# Design review: a minibinder for a Kordia PsbP domain protein

The starting design is a 64-residue minibinder with three helices and no reliably predicted position on its target, a PsbP C-terminal domain-containing protein from Kordia. All structures and binding outcomes here come from prediction, not measurement.

Target: MKKITLLLLVTALMCITVEAQESWKTTTLDNFSIQHPNDWKADTSKTVGVDLILYAPQEIGDNFKENINVVVQDLSEYNLNLDSYTKLSEEQIKNMLEGGKITKSERITADSKTYHRIQYVGTQSGIALKFEQRYYVENDTAYVLTVTCLNSNFDAYIVLSRKIFDTFQMK

Starting design: MDEEKIFKLVKLLVLAFKYNSKEKFEKYKELYKKAMKNPELRIKARLFLSFYVLEYVKAKERNQ

Predicted complex (target, then binder):
Amino acid sequence: MKKITLLLLVTALMCITVEAQESWKTTTLDNFSIQHPNDWKADTSKTVGVDLILYAPQEIGDNFKENINVVVQDLSEYNLNLDSYTKLSEEQIKNMLEGGKITKSERITADSKTYHRIQYVGTQSGIALKFEQRYYVENDTAYVLTVTCLNSNFDAYIVLSRKIFDTFQMK
Amino acid sequence: MDEEKIFKLVKLLVLAFKYNSKEKFEKYKELYKKAMKNPELRIKARLFLSFYVLEYVKAKERNQ
Repeated sequence: MKKITLLLLVTALMCITVEAQESWKTTTLDNFSIQHPNDWKADTSKTVGVDLILYAPQEIGDNFKENINVVVQDLSEYNLNLDSYTKLSEEQIKNMLEGGKITKSERITADSKTYHRIQYVGTQSGIALKFEQRYYVENDTAYVLTVTCLNSNFDAYIVLSRKIFDTFQMK
Repeated sequence: MDEEKIFKLVKLLVLAFKYNSKEKFEKYKELYKKAMKNPELRIKARLFLSFYVLEYVKAKERNQ
């Protein structure tokens, strides 16, 4: 009798943990694919010229929705590579953003891909924000992945955001 | 149009969407399209779009 009761409790706990585990989906566009948890909503409308926006589920008491966006830029009219693209972006961050400050800038090679990683802060309407970006430049095309967080929430989102970024595939 | 003007235009575009001003949004969208014919402005506008996406996301939630 006691052994059967314990087994049912253990089985129920395992079912609860399995049901709490997030499942992921793939969002595929013409130029790339990316994977993300099911509860991150995808916006592919390009209403403001951004190719994809993924927004995190809003938590209780949180009035900000952390998001990831993907911008694809045709570079065929320019003479830019990853280094010069990165330089242009760094100058814009420092010179044009309110409170814009680069906190990390590094070149990463992983899984036979080379990209630039940048972290920076800025202020928007009195709100302190922190960003991480990846720049990929391939075949005269720039791919820019950006996670945007409240500065105070950056550490809570960055691990998941990098896992989402790691699923990015150029086509 | 110079870099400072494109920055202001992106900000105005996102704010027009945030406050559900369809007339202003379409006006700024058309001005933005015209500005993007300039390759120099087109390459530089990327940062401003990424930076101001927050206001678009919040406005889209309210309008949904």

Each round mutates the template, the best design so far, and is compared with it.

## Round 1: P39T+F48N+Y56F

With P39T+F48N+Y56F in the binder, predicted affinity falls. Helix 3 loses a proline, trades an aromatic ring for an amide and sheds a hydroxyl. Neither version docks convincingly, so contacts cannot explain the decline, and the starting design remains the template.

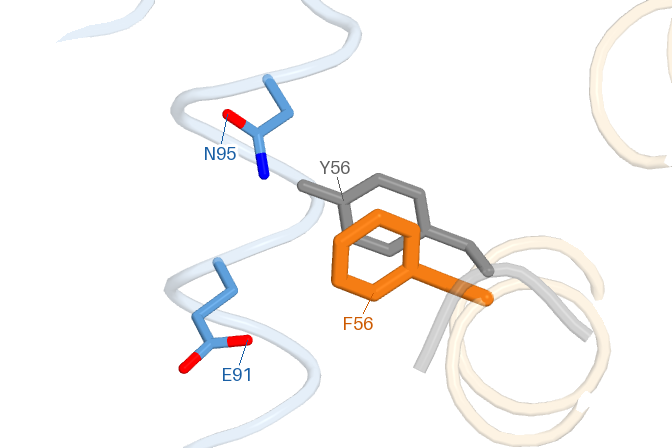
Y56F with target E91 and N95, the old binder overlaid on the new pose; close-ups show old side chains gray, new ones orange and target residues blue. Each close-up shows one of several predicted models, with close polar atoms joined by dashes; only those that persist from model to model count as bonds in the text.

## Round 2: R42V+K44W+L54R

Modelled binding with R42V+K44W+L54R worsens. Two positive side chains on helix 3 become hydrophobic, while a leucine becomes charged. Placement stays uncertain, and the mutations are dropped.

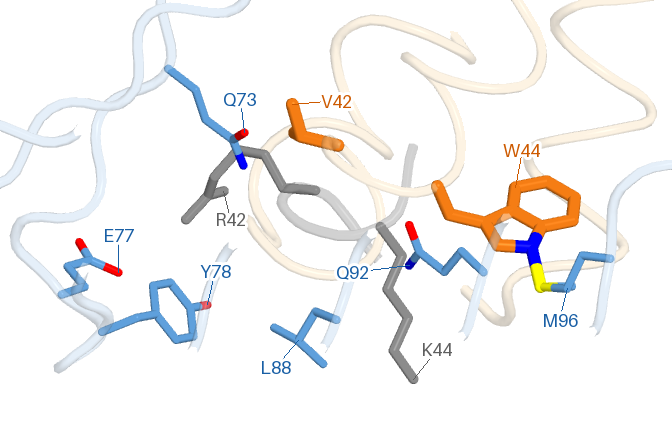
K44W and R42V with target Q73, E77, Y78, L88, Q92 and M96.

## Round 3: Y52S+K58S

When Y52S+K58S is modelled, the complex is destabilized. Both serines remove bulk from helix 3 and are weak helix formers, a possible cost, though there is no dependable interface to inspect. The template stays.

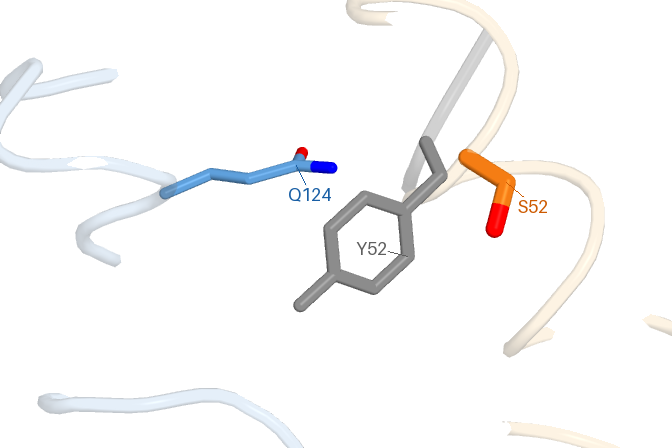
Y52S with target Q124.

## Round 4: K44I+L47Y+V57L

Against the template, K44I+L47Y+V57L is predicted to be worse. Helix 3 loses a charge and gains larger side chains at 47 and 57, yet finds no clear site. None is kept.

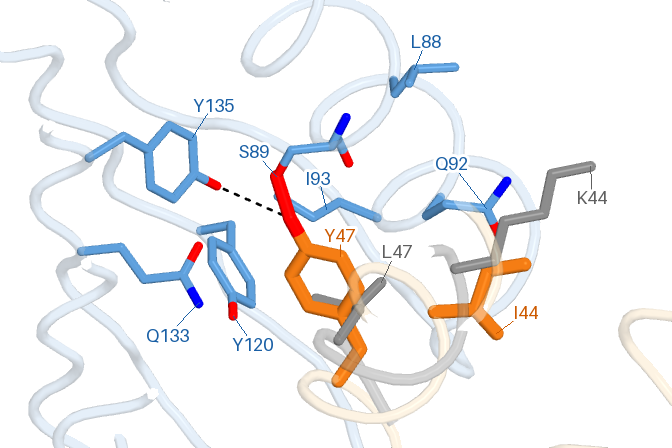
L47Y and K44I with target L88, S89, Q92, I93, Y120, Q133 and Y135.

## Round 5: I43S+K58Y

I43S+K58Y is expected to weaken binding. A hydrophobic side chain on helix 3 becomes small and polar, and a lysine turns aromatic. The binding position is still unresolved, and the pair is discarded.

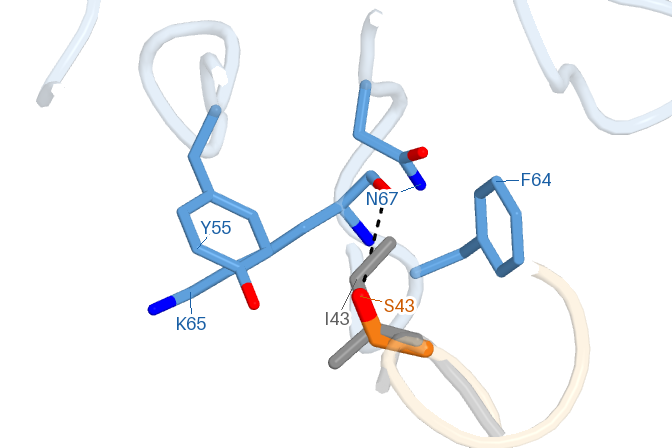
I43S with target Y55, F64, K65 and N67, the old binder overlaid on the new pose.

## Round 6: R46N+L49D+S50G

Putting R46N+L49D+S50G into the binder lowers predicted affinity. All three replacements favor helix less than the originals and may loosen the middle of helix 3, but no trustworthy contacts support that inference. The template is unchanged.

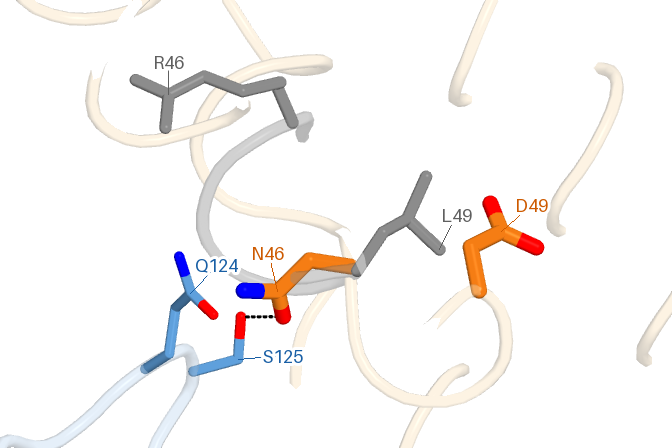
R46N and L49D with target Q124 and S125, the old binder overlaid on the new pose.

## Round 7: F25L+L47V+Y56H

Computed binding with F25L+L47V+Y56H worsens. Side chains shrink at 25 on helix 2 and at 47 and 56 on helix 3. The docking is too uncertain to show why this hurts, and the set is dropped.

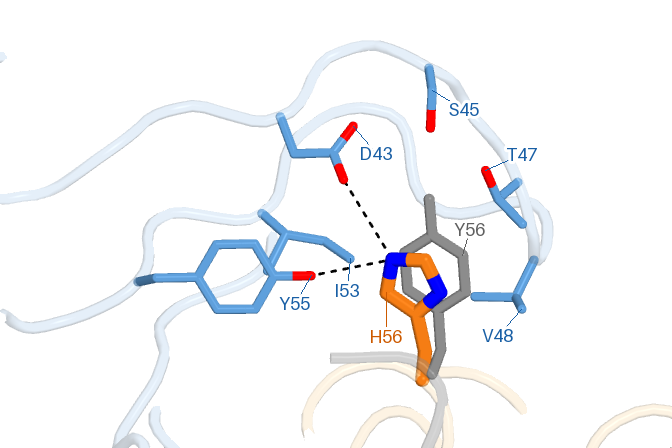
Y56H with target D43, S45, T47, V48, I53 and Y55.

## Round 8: E3Q+K44F

With E3Q+K44F, the modelled complex is less stable. Helix 1 loses a negative charge, and the lysine on helix 3 becomes aromatic. No reliable arrangement emerges, so the template stands.

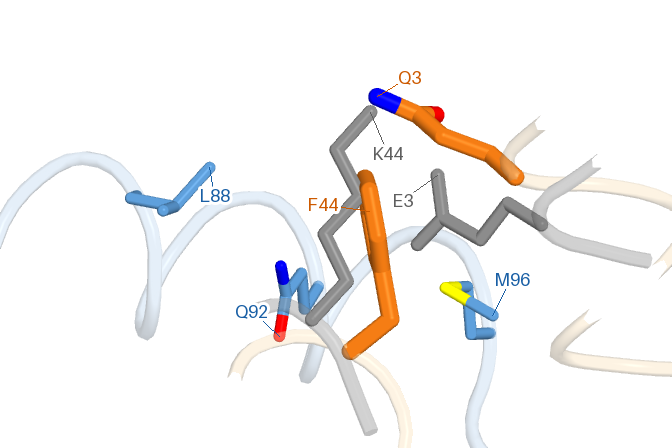
K44F and E3Q with target L88, Q92 and M96.

## Round 9: L47Y+E55Q

L47Y+E55Q compares unfavorably with the template in prediction. Tyrosine at binder position 47 fares poorly again, now with a neutralized glutamate on the same helix. Without a credible interface the cause is unknown, and neither is retained.

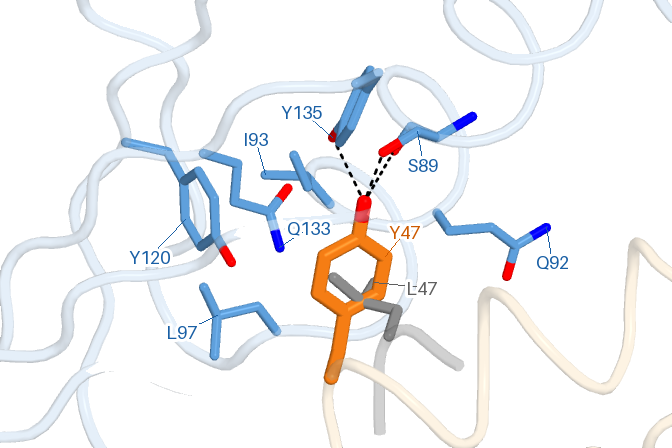
L47Y with target S89, Q92, I93, L97, Y120, Q133 and Y135.

## Round 10: F51Y+E61P

The expectation is that F51Y+E61P weakens binding. A ring on helix 3 gains a hydroxyl, and proline constrains the following loop. The binder remains unplaced, and the starting design is still the template.

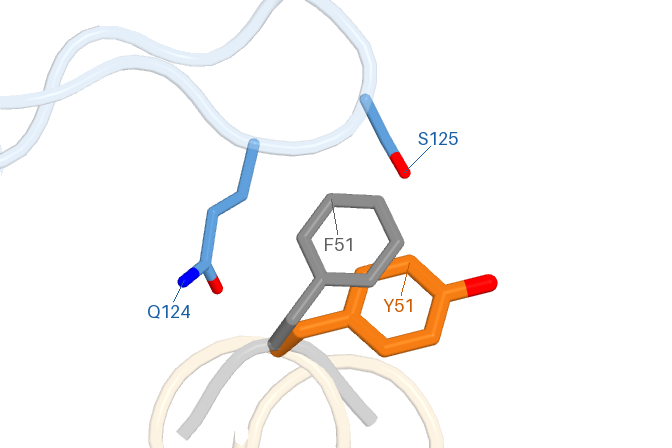
F51Y with target Q124 and S125, the old binder overlaid on the new pose.

## Round 11: F51M+K58Q

With F51M+K58Q in the binder, predicted affinity rises sharply. The design now docks convincingly, with helix 3 lying across target strands and helices. Binder M51 rests against target I93 and hydrogen-bonds to the backbone of target Q124. Binder Q58 lies against target F64 and K65, with a hydrogen bond to the K65 backbone.

Flexible methionine may fit where the rigid rings of phenylalanine and tyrosine cannot. Glutamine avoids placing a positive charge beside target K65. Serine and tyrosine at 58 also removed that charge, in pairs that did worse, so glutamine's reach and amide may matter too. Neither mutation is tested alone, and both enter the new template.

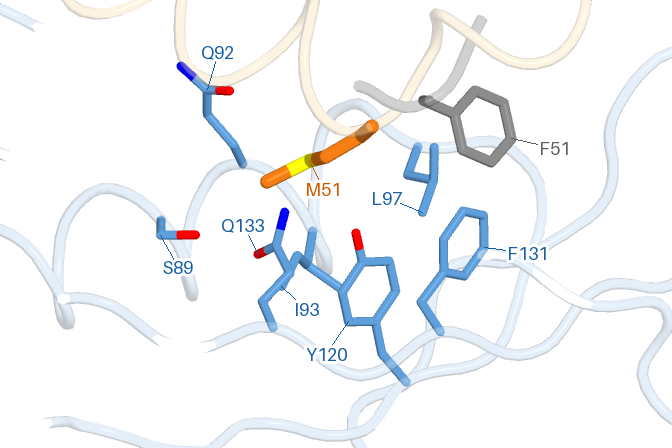
F51M with target S89, Q92, I93, L97, Y120, F131 and Q133.

## Round 12: F17Y+L47V+E61D

Predicted binding with F17Y+L47V+E61D worsens. Binder L47 spans target Y85, L88, S89 and Q92, whereas the shorter valine reaches only Q92 and I93. On helix 1, binder F17 touches target T47, but tyrosine makes no lasting contact. Aspartate at 61 gives up a marginal contact with target K65.

Elsewhere, binder I43 gains contacts with target L75 and Q92, and binder E3 with target M96, while binder F7, K44 and R46 lose theirs with target Q92, L88 and G49, respectively. Poorer packing along the target helix is a plausible cause. The template stays.

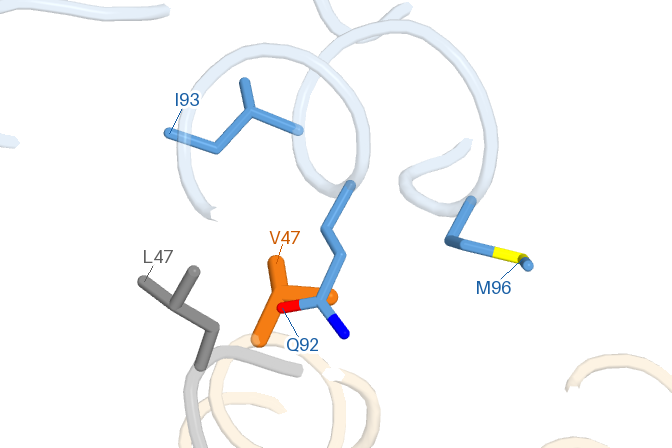
L47V with target Q92, I93 and M96, the old binder overlaid on the new pose.

## Round 13: P39Y+I43Q+E55M

When P39Y+I43Q+E55M is modelled, the complex is strongly destabilized and loses its defined arrangement. In the template, binder P39 meets target Y78, and binder I43 nestles among target Q73, Y78, L80, Y85 and L88. Polar glutamine probably suits this largely hydrophobic patch poorly, and tyrosine may crowd it. Methionine also gives up binder E55's hydrogen bond to target S125. All three are rejected.

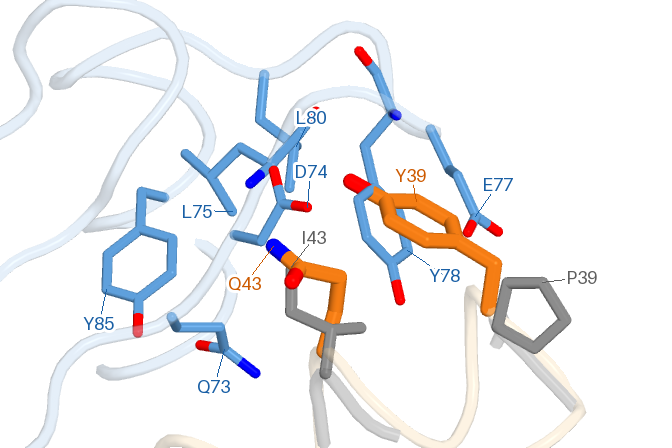
I43Q and P39Y with target Q73, D74, L75, E77, Y78, L80 and Y85, the variant overlaid on the template's pose.

## Round 14: R42K+R46F+E61M

Against the template, R42K+R46F+E61M is predicted to be much worse, with no dependable docking. Template R46 forms a salt bridge with target D51, hydrogen-bonds to the backbone of target G49 and V72, and lies against target V71 and Q73. Phenylalanine can supply neither the charge nor the hydrogen bonds, making it a likely culprit.

Lysine at 42 keeps the charge that pairs with target E77, though it may not reproduce arginine's geometry. Binder E61 only grazes target K65. The set is dropped.

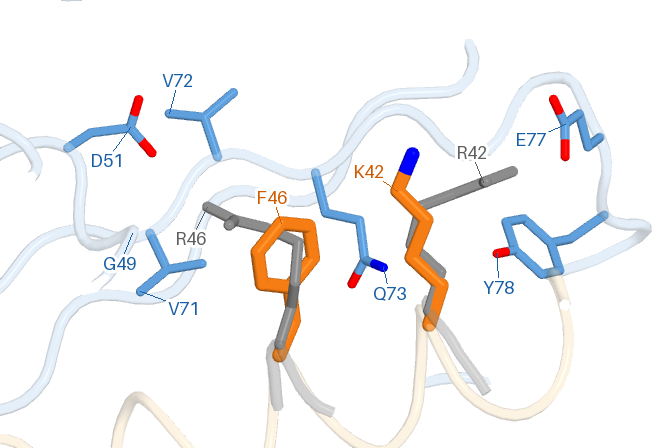
R46F and R42K with target G49, D51, V71, V72, Q73, E77 and Y78.

## Round 15: V53Y+V57S

V53Y+V57S is expected to weaken binding greatly. Binder V53 fits against target V50 and N69, and binder V57 against target I53, Y55, K65 and N67. The variant no longer settles at this site. Tyrosine may be too bulky at 53 and serine too small and polar at 57, so both valines stay.

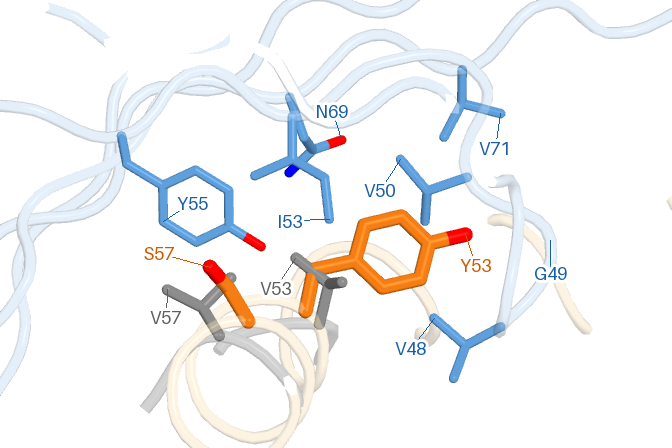
V53Y and V57S with target V48, G49, V50, I53, Y55, N69 and V71, the variant overlaid on the template's pose.

## Round 16: L49F+M51A

Putting L49F+M51A into the binder lowers predicted affinity steeply, and its placement becomes uncertain. Binder L49 lies against the target loop at G49 and V50, where a ring may not fit. Alanine at 51 probably cannot reach target I93 as methionine does. Either could be responsible, and neither is kept.

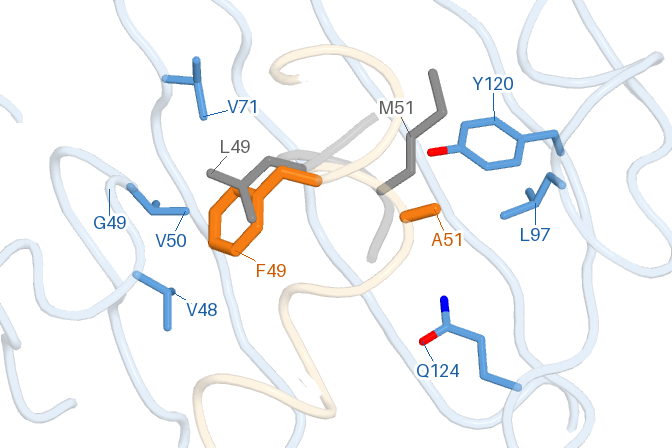
M51A and L49F with target V48, G49, V50, V71, L97, Y120 and Q124, the variant overlaid on the template's pose.

## Round 17: K18R+R46K+Y52V

Modelled binding with K18R+R46K+Y52V improves greatly. Lysine at 46 loses the hydrogen bond to target G49 but preserves the salt bridge with D51, the bond to the V72 backbone and the contacts with V71 and Q73. With the asparagine and phenylalanine variants, this suggests that a long, positive side chain suits the position.

Binder Y52 leans on target Q124, while valine only brushes Q124 and L97. Position 18 on helix 1 skims target S125 before and after. Elsewhere, binder L13, I43 and F48 gain contacts with target V48, L75 and L97, respectively, and binder K60 loses its salt bridge with target D43. Removing the tyrosine may let the binder settle more snugly, but the local contacts do not explain so large a gain. All three carry forward together.

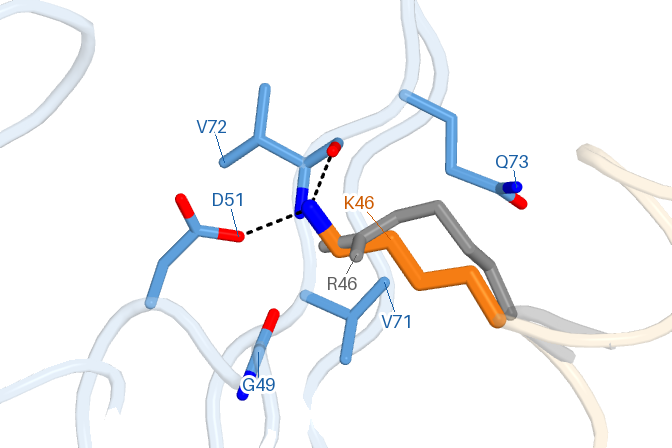
R46K with target G49, D51, V71, V72 and Q73.

## The design with K18R+R46K+F51M+Y52V+K58Q

The round 17 design is the best overall, predicted to bind far better than the start through a well-defined interface.

Final design: MDEEKIFKLVKLLVLAFRYNSKEKFEKYKELYKKAMKNPELRIKAKLFLSMVVLEYVQAKERNQ

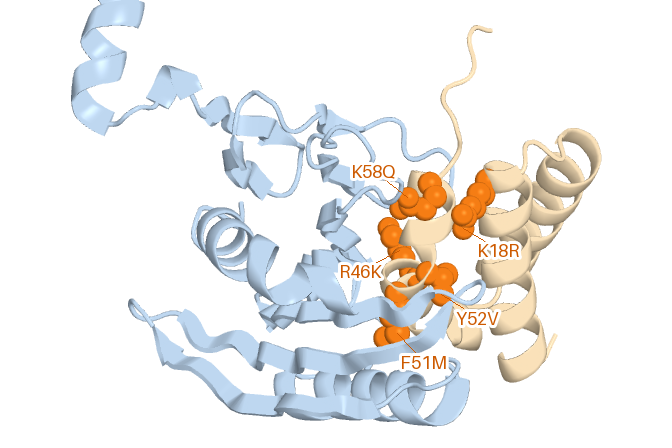
The final complex, with the target pale blue, the binder pale orange and side chains that differ from the start as orange spheres.

## What this target wants

The predictions favor an interface carried by helix 3, with hydrophobic side chains of well-matched size. Binder I43 covers target L75, Y78 and L80; binder L47, F48 and M51 cover the target helix from Y85 to M96 and the adjoining L97; and binder L54 meets target L129 and F131. Binder L49, V53 and V57 follow the surface formed by target V50, I53 and Y55. Binder L13, F17, F25 and Y56 add support around target T47 and V48.

The favored polar anchors are positive residues at binder 42 and 46, facing target E77 and D51. Binder S50, E55, Y56 and Q58 supply hydrogen bonds to target Q133, S125, D43 and the K65 backbone, respectively.

The predictions argue against polar replacements at binder 43 and 57, valine or tyrosine at 47, loss of charge at 46, rings at 49, 51 and 53, and alanine at 51. Every mutation was tested in combination, so these preferences remain inferences.